# Fitting a nanobody to a rhodanese domain

A histidine sits at the end of a helix in a rhodanese domain-containing protein from Eggerthellales, just after a pair of arginines and before a loop. This is where our 125-residue nanobody is modelled to bind. Every structure and outcome here is computed, with each mutation's effect inferred from a predicted complex and never measured.

Target: MAAQIVDAQFVRSHIGKLPIIDVRPAELYDEGHIPTAINVCVADFDRYGAEEADEFSKECRRHAFTEECPIIVYCQVGRHAKQACDLLEAEGYQHLYLYLGSFDDWASDPENPIEK

Starting nanobody: DVQLVESGGGLVNPGGSLRLSCAASGRTDDIWLMGWFRQAPGKEREFVVAINIYGGTNDAVSLEGRFTISRDNAKNTVYLQINSLRPEDTAVYYCASLTLYGAGEVLEEASYNYWGQGTLVTVSS

The predicted pose of the binder on its target:
Amino acid sequence: MAAQIVDAQFVRSHIGKLPIIDVRPAELYDEGHIPTAINVCVADFDRYGAEEADEFSKECRRHAFTEECPIIVYCQVGRHAKQACDLLEAEGYQHLYLYLGSFDDWASDPENPIEK
Amino acid sequence: DVQLVESGGGLVNPGGSLRLSCAASGRTDDIWLMGWFRQAPGKEREFVVAINIYGGTNDAVSLEGRFTISRDNAKNTVYLQINSLRPEDTAVYYCASLTLYGAGEVLEEASYNYWGQGTLVTVSS
Repeated sequence: MAAQIVDAQFVRSHIGKLPIIDVRPAELYDEGHIPTAINVCVADFDRYGAEEADEFSKECRRHAFTEECPIIVYCQVGRHAKQACDLLEAEGYQHLYLYLGSFDDWASDPENPIEK
Repeated sequence: DVQLVESGGGLVNPGGSLRLSCAASGRTDDIWLMGWFRQAPGKEREFVVAINIYGGTNDAVSLEGRFTISRDNAKNTVYLQINSLRPEDTAVYYCASLTLYGAGEVLEEASYNYWGQGTLVTVSS
């Protein structure tokens, strides 16, 4: 099932209610992230095909995410979040929400909370 | 906050089965994950199995599928079905819960926010 594209208002209204995955490098996550987001770090989607995809899926599982879970996915600008959603969809995840604007969009509004 | 109460422990014969229960009360709306750990005499506490609020499960590979978790959302209760019991399954079984804000790694006991008092399972040798 294709990921549903969502905006910042959707994300803001679901903090604490839906799982949120930040697929940015840990350094960017540590500098600031959407409240409650879990960092699921992937080295490089473009460089390591099947091995990197397998590791990403295993990392999600380590945080108890399963294919039944509704999950909001974001990155810095949206590109890697789209790729992450495509991977998870291929692994059987059925309820993905792609926050395409991602952290750049989130941080552009000073009313949006940021957690460190 | 969240209180967890285990029940169902006892003495069983090898090869038998047992069903443990863990009832959650208090602020249960925040619970993301409920699971079971066990601590055998003289051993460190180890992960057994967990279930998230959407019904997805994670179990310890070493336990060979003999441990099955289920959830009754209406009762805020999880169950642990233990089959083909062996003497090495003798342990205190602990229920634990993890909220979304404390989301950590499913296998890591430090990730879990609330713990029950434990229920003893003894498998005769």

Numbering runs sequentially along each chain, without an antibody scheme. That histidine is the target's His63. Mutations are always in the binder, and each variant is compared with its parent, the best design so far.

## L33Y/N52Q

Leu33 in CDR1 rests on the target's Ala64, while Asn52 in CDR2 hydrogen-bonds to Thr66 and the Ala64 backbone. Does L33Y/N52Q outperform the parent?

No, predicted binding is far worse, and no reliable pose emerges. Both side chains grow, so either may crowd this target loop.

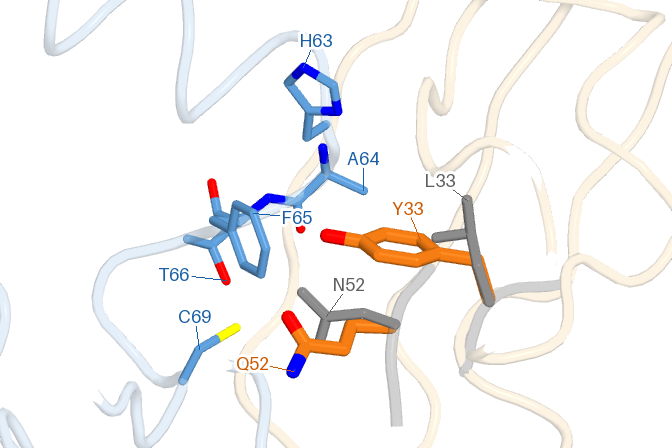
L33Y/N52Q laid onto the parent's pose near Ala64 and Thr66, with old side chains gray, new ones orange and target residues blue. Only one of the repeated predictions is pictured each time, with dashes for its possible hydrogen bonds; a bond that most other predictions lack is treated as absent in the text.

## N52A/Y101F

This pair removes Asn52's hydrogen-bonding amide and the hydroxyl of CDR3's Tyr101, which lies against the target's Gly16 and Thr36. Is it likely to strengthen binding?

No, it probably weakens it greatly. The complex becomes uncertain. Losing Asn52's bonds is a plausible cause, though Phe101 may contribute.

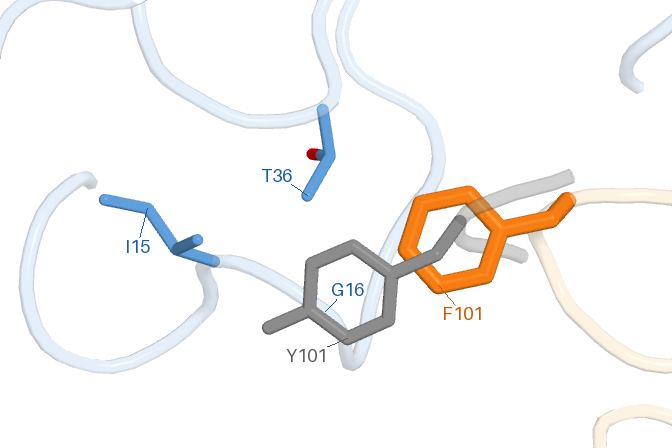
Y101F beside the target's Ile15, Gly16 and Thr36.

## A103K

Ala103 in CDR3 only grazes the target's Ile38. Would a lysine gain or lose affinity?

It is likely to gain. Lys103 packs against Ile38 and hydrogen-bonds to the target's Tyr29 and Ala37 backbone. Its long chain and polar tip apparently reach partners that alanine cannot. A103K joins the parent.

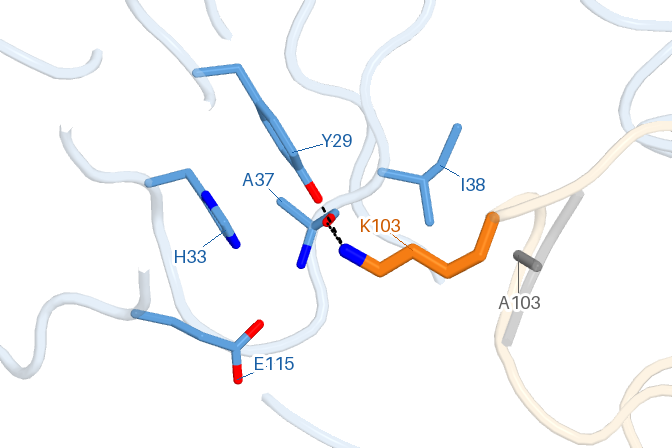
A103K near the target's Tyr29, Ala37 and Ile38, with the old binder laid onto the new pose.

## Y54V/G104Q

Tyr54 in CDR2 covers the target's Glu68, Cys69 and Pro70, and the backbone of Gly104 in CDR3 bonds to His63. Is Y54V/G104Q worth making?

Probably not: predicted binding falls steeply. Val54 misses Pro70, and Gln104 trades His63 for the target's Thr36 backbone and Ile38. The pose shifts, breaking bonds from binder Thr57 and Asn58 to Arg61, and from Lys103 to Tyr29. Either mutation could be responsible.

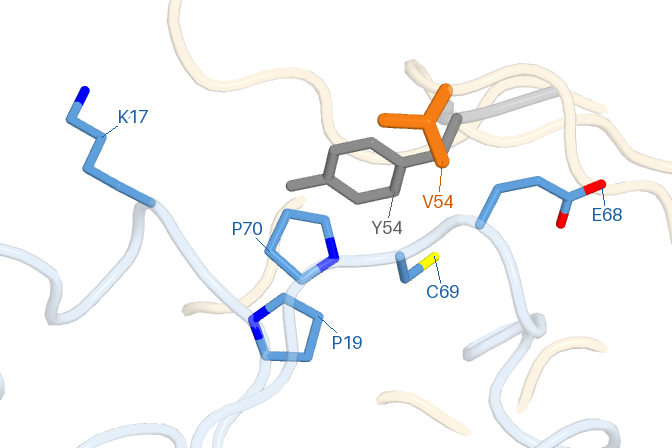
Y54V beside the target's Glu68, Cys69 and Pro70.

## Y54F/E105D

Here Tyr54 keeps its ring over the target's Glu68 to Pro70, while Glu105, which leans on the target's Arg62, gets shorter. True or false: this costs binding?

True, and the predicted loss is large. Both new residues keep those partners, although binder Asn58 loses its bond to Arg61. The contacts do little to explain such a drop.

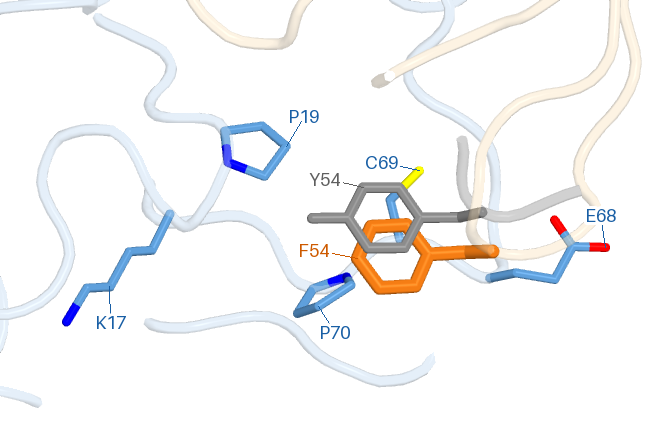
Y54F beside the target's Glu68, Cys69 and Pro70.

## N52R/Y54I

Asn52, bonded to the target's Ala64 and Thr66, becomes arginine, and Tyr54's ring beside Pro70 gives way to isoleucine. Does this variant beat the parent?

No, it is predicted to do far worse, with no dependable pose. Arginine may be too long for asparagine's spot, and isoleucine lacks tyrosine's flat face.

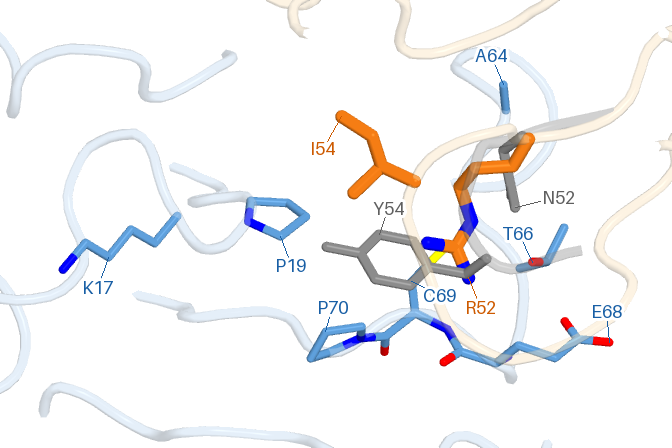
N52R/Y54I laid onto the parent's pose near the target's Ala64, Thr66 and Pro70.

## Y101F/V106A

In the current parent, Tyr101 touches the target's Pro19. Val106 packs against Arg62 and Ala64 and makes a backbone-to-backbone bond with Arg62. Is trimming both likely to help?

No, it probably weakens binding. Phe101 spreads across the target's Gly16 to Pro19, but Ala106 keeps the backbone bond while losing its Arg62 packing. Binder Trp32, Asn58 and Lys103 also lose touch with Cys69, Arg61 and Ile38, respectively, suggesting a looser fit overall.

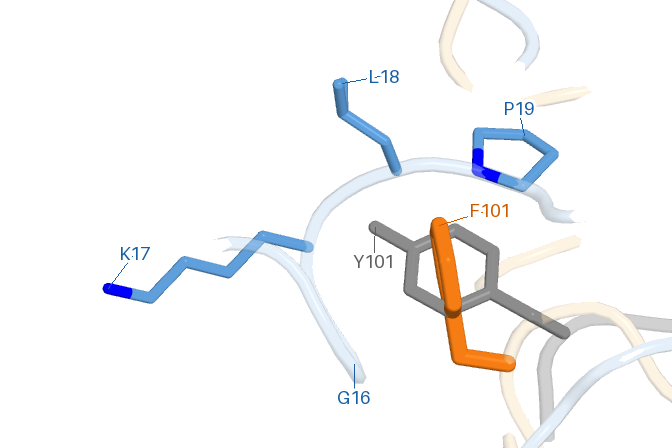
Y101F near the target's Gly16 to Pro19, with the old binder laid onto the new pose.

## N58L/E105I

Asn58 in CDR2 hydrogen-bonds to the target's Arg61, and Glu105 rests against Arg62. Does making both hydrophobic gain or lose affinity?

A gain is predicted. Leu58 lies across the target's Arg61, Ala64 and Thr66, Ile105 covers Arg62 and His63, and Val106 now reaches His63 too. Arginine's charged tip sits on a hydrocarbon stem, which may explain why greasy neighbours suit it. The mutations share the credit and both carry forward.

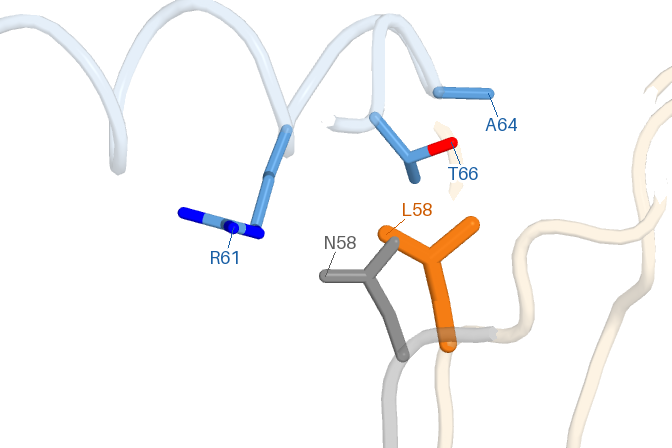
N58L beside the target's Arg61, Ala64 and Thr66.

## G56Q/I105L

Gly56 in CDR2 brushes the target's Thr66 and Glu68, while Ile105 sits on Arg62 and His63. Is G56Q/I105L worth it?

Probably not: predicted binding drops sharply and the pose is unresolved. Glycine may allow a turn or close approach that glutamine cannot, though leucine's different branching could also matter.

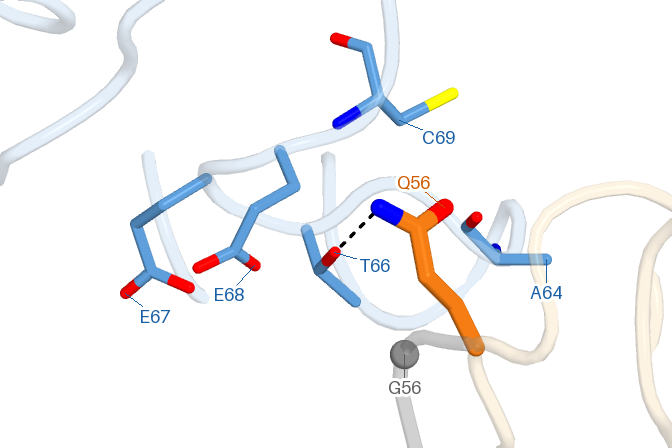
G56Q near the target's Ala64, Thr66 and Glu68.

## I105Q

This mutation alone puts a polar amide where Ile105 meets the target's Arg62 and His63. True or false: it costs binding?

True, by a wide predicted margin. Gln105 touches the same residues, but binder Leu33 comes away from Ala64. Isoleucine's compact, branched shape may seat the binder better, although the contacts hardly account for so large a loss.

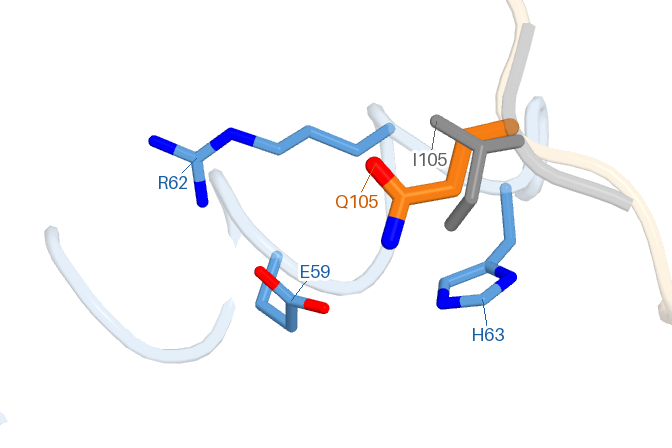
I105Q beside the target's Glu59, Arg62 and His63.

## G102N/E108D

In CDR3, Gly102's backbone bonds to the target's His63, while Glu108 has no lasting partner on the target. Does G102N/E108D outperform the parent?

Yes, it is predicted to bind better. Neither new residue holds a steady contact, so the contacts do not explain the gain. An effect on CDR3's shape is possible. Both mutations enter the parent.

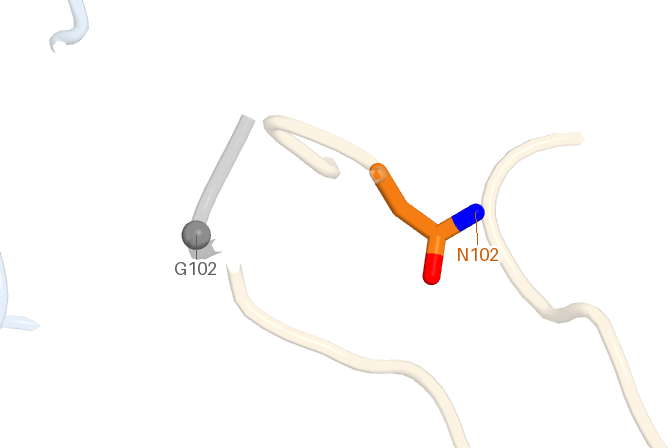
G102N, with the old binder laid onto the new pose and no target residue close enough to draw.

## V106S

Val106 now nestles against the target's Arg62, His63 and Ala64, with its backbone bonded to Arg62. Is serine likely to strengthen binding?

No, it probably weakens it. Ser106 keeps that bond and adds others to the Arg62 and Ala64 backbones, but gives up the packing. Binder Trp32 and Ile105 also lose their contacts with His63. Nonpolar bulk seems more valuable here than extra hydrogen bonds.

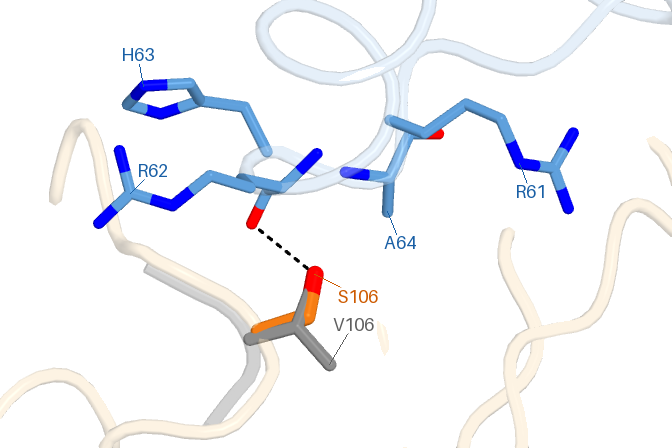
V106S beside the target's Arg61 to Ala64.

## L33F/N52D

Leu33, on the target's Ala64, becomes aromatic, and Asn52, bonded to Ala64 and Thr66, becomes acidic. Does affinity rise or fall?

It is expected to fall a long way, and no convincing pose appears. Aspartate matches asparagine's size but cannot donate a hydrogen bond to a backbone carbonyl. Phenylalanine may also be too bulky.

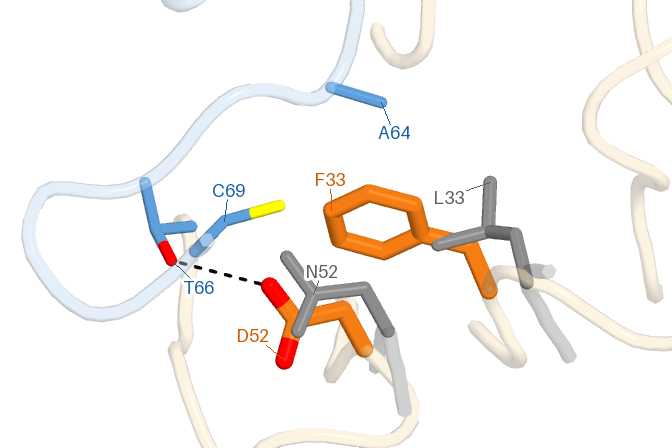
L33F/N52D near the target's Ala64, Thr66 and Cys69.

## I105E/V106W

Ile105 and Val106 both cover the target's Arg62 and His63. Is it worth restoring glutamate at the first and putting tryptophan at the second?

Probably not, as predicted binding falls. Glu105 forms a salt bridge with Arg62, and Trp106 keeps valine's partners while adding bonds to the Arg61 and Arg62 backbones. The richer contacts do not explain the loss; the cost of burying charge or accommodating a large ring might.

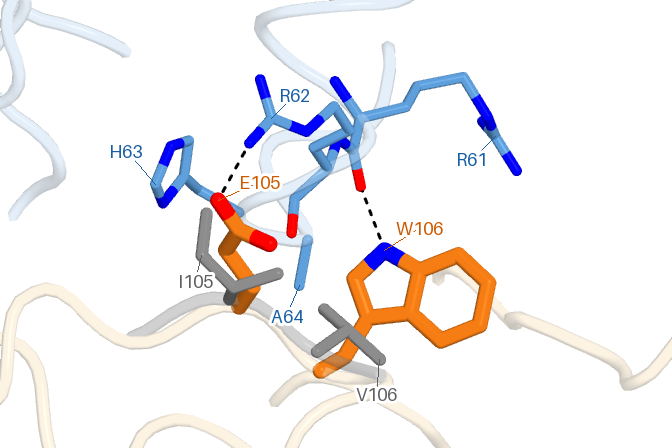
I105E/V106W beside the target's Arg61 to Ala64.

## A110S

Ala110 in CDR3 makes no consistent contact with the target. True or false: serine would cost binding?

False, predicted binding is about the same. Ser110 also stays clear of the target, so its hydroxyl presumably has little to affect. The parent keeps alanine.

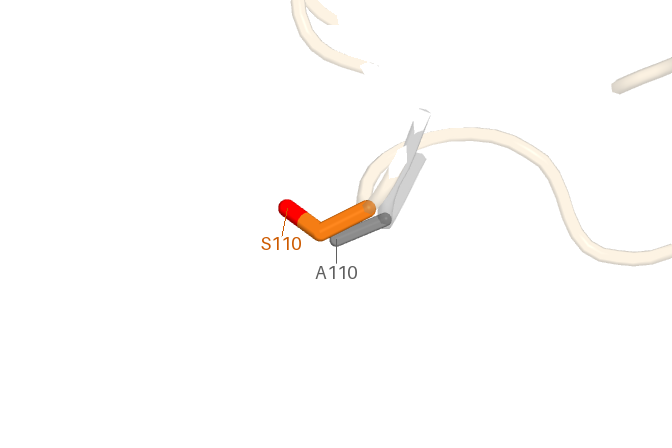
A110S, with no target residue close enough to draw.

## G56Q/V106I

Gly56 skims the target's Thr66 and Glu68, and Val106 fits against Arg62, His63 and Ala64. Does enlarging both beat the parent?

No, the prediction is far worse, with no trustworthy pose. G56Q has now accompanied this result with different partners, making it the likelier culprit, though it is never tested alone.

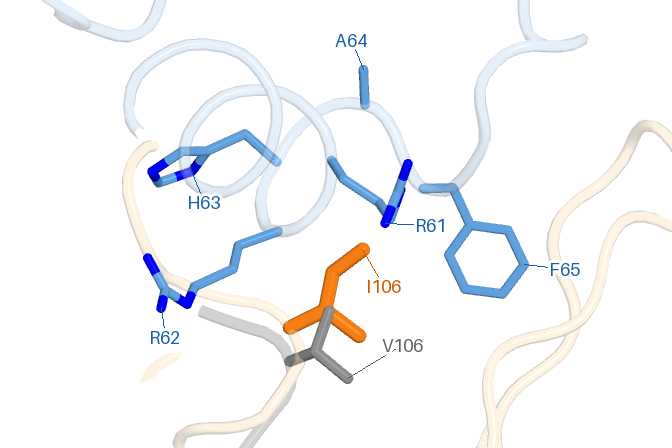
V106I beside the target's Arg62, His63 and Ala64.

## D30M

Asp30 in CDR1 has no stable contact with the target. Is methionine likely to strengthen binding?

No, it is probably neutral. Met30 finds no steady partner either, suggesting this position lies outside the working interface. The parent is unchanged.

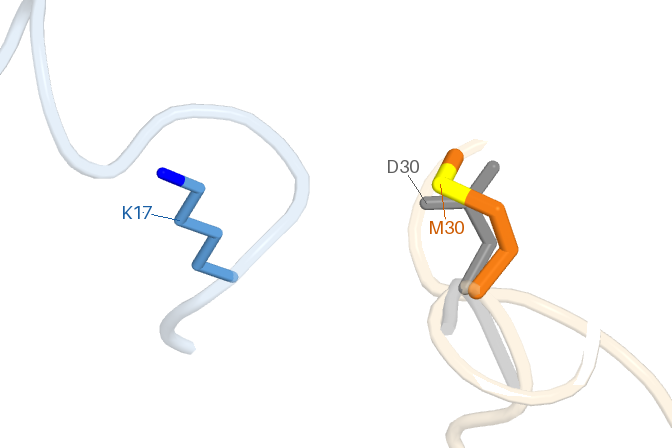
D30M near the target's Lys17.

## G56L/K103W

Gly56 sits at the edge of the target's Thr66 and Glu68. Lys103 now bonds to Tyr29 and His33, packs against Thr36 and Ile38, and forms a salt bridge with Glu115. Does G56L/K103W gain or lose affinity?

It is likely to lose heavily, and the binder's placement becomes uncertain. Tryptophan cannot supply lysine's charge, and leucine again puts bulk at position 56. Either could be enough.

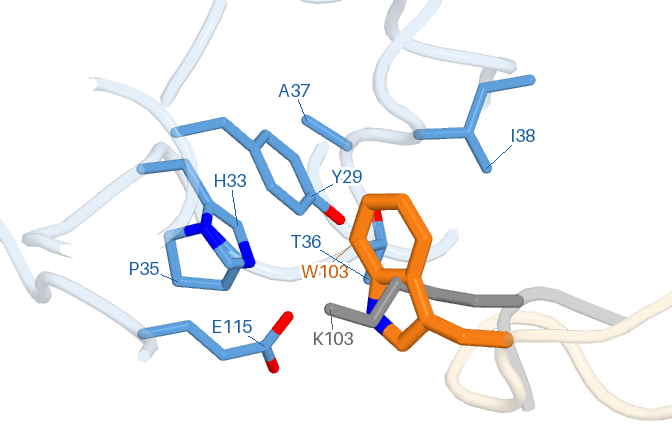
K103W laid onto the parent's pose near the target's Tyr29, His33, Ile38 and Glu115.

## What this target wants

The best design carries N58L/G102N/A103K/E105I/E108D. It is predicted to bind far better than the starting nanobody, with a confidently modelled interface.

Final nanobody: DVQLVESGGGLVNPGGSLRLSCAASGRTDDIWLMGWFRQAPGKEREFVVAINIYGGTLDAVSLEGRFTISRDNAKNTVYLQINSLRPEDTAVYYCASLTLYNKGIVLDEASYNYWGQGTLVTVSS

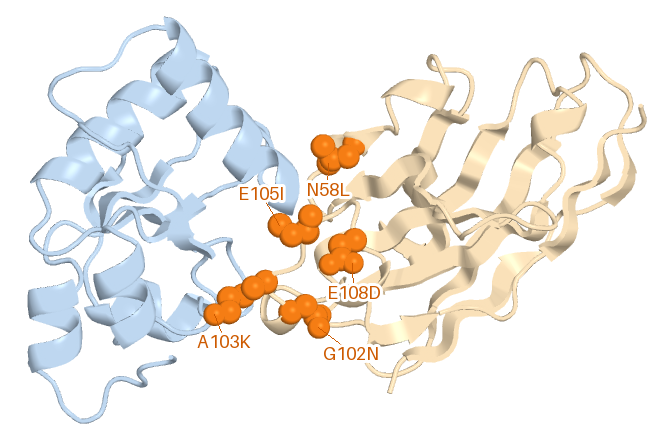
The final complex, with the target pale blue, the binder pale orange and side chains that differ from the start as orange spheres.

The predictions favor medium-sized hydrophobic side chains along the target's Arg61 to Thr66: Leu58, Ile105 and Val106, with backbone bonds from Gly104 to His63 and Val106 to Arg62. They also favor a long, positive side chain at 103, where lysine reaches the target's Tyr29, His33 and Glu115. Asn102 and Asp108 help as a pair, for unclear reasons.

Around that core, binder Trp32, Leu33 and Tyr54 pack against the target's Ala64 to Pro70 loop, while Leu100 and Tyr101 meet the loop around Gly16. Asn52 supplies a short amide for Ala64 and Thr66. Every variant replacing Leu33, Asn52, Tyr54 or Gly56 fares far worse in prediction, always alongside another mutation, so keeping them is the cautious choice.

The predictions argue against bulk at 56, glutamine in place of Ile105, and shrinking Val106. The changes tried at 30 and 110 make little difference. At this site, an added hydrogen bond or salt bridge is no assurance of better predicted binding, particularly when it costs close packing.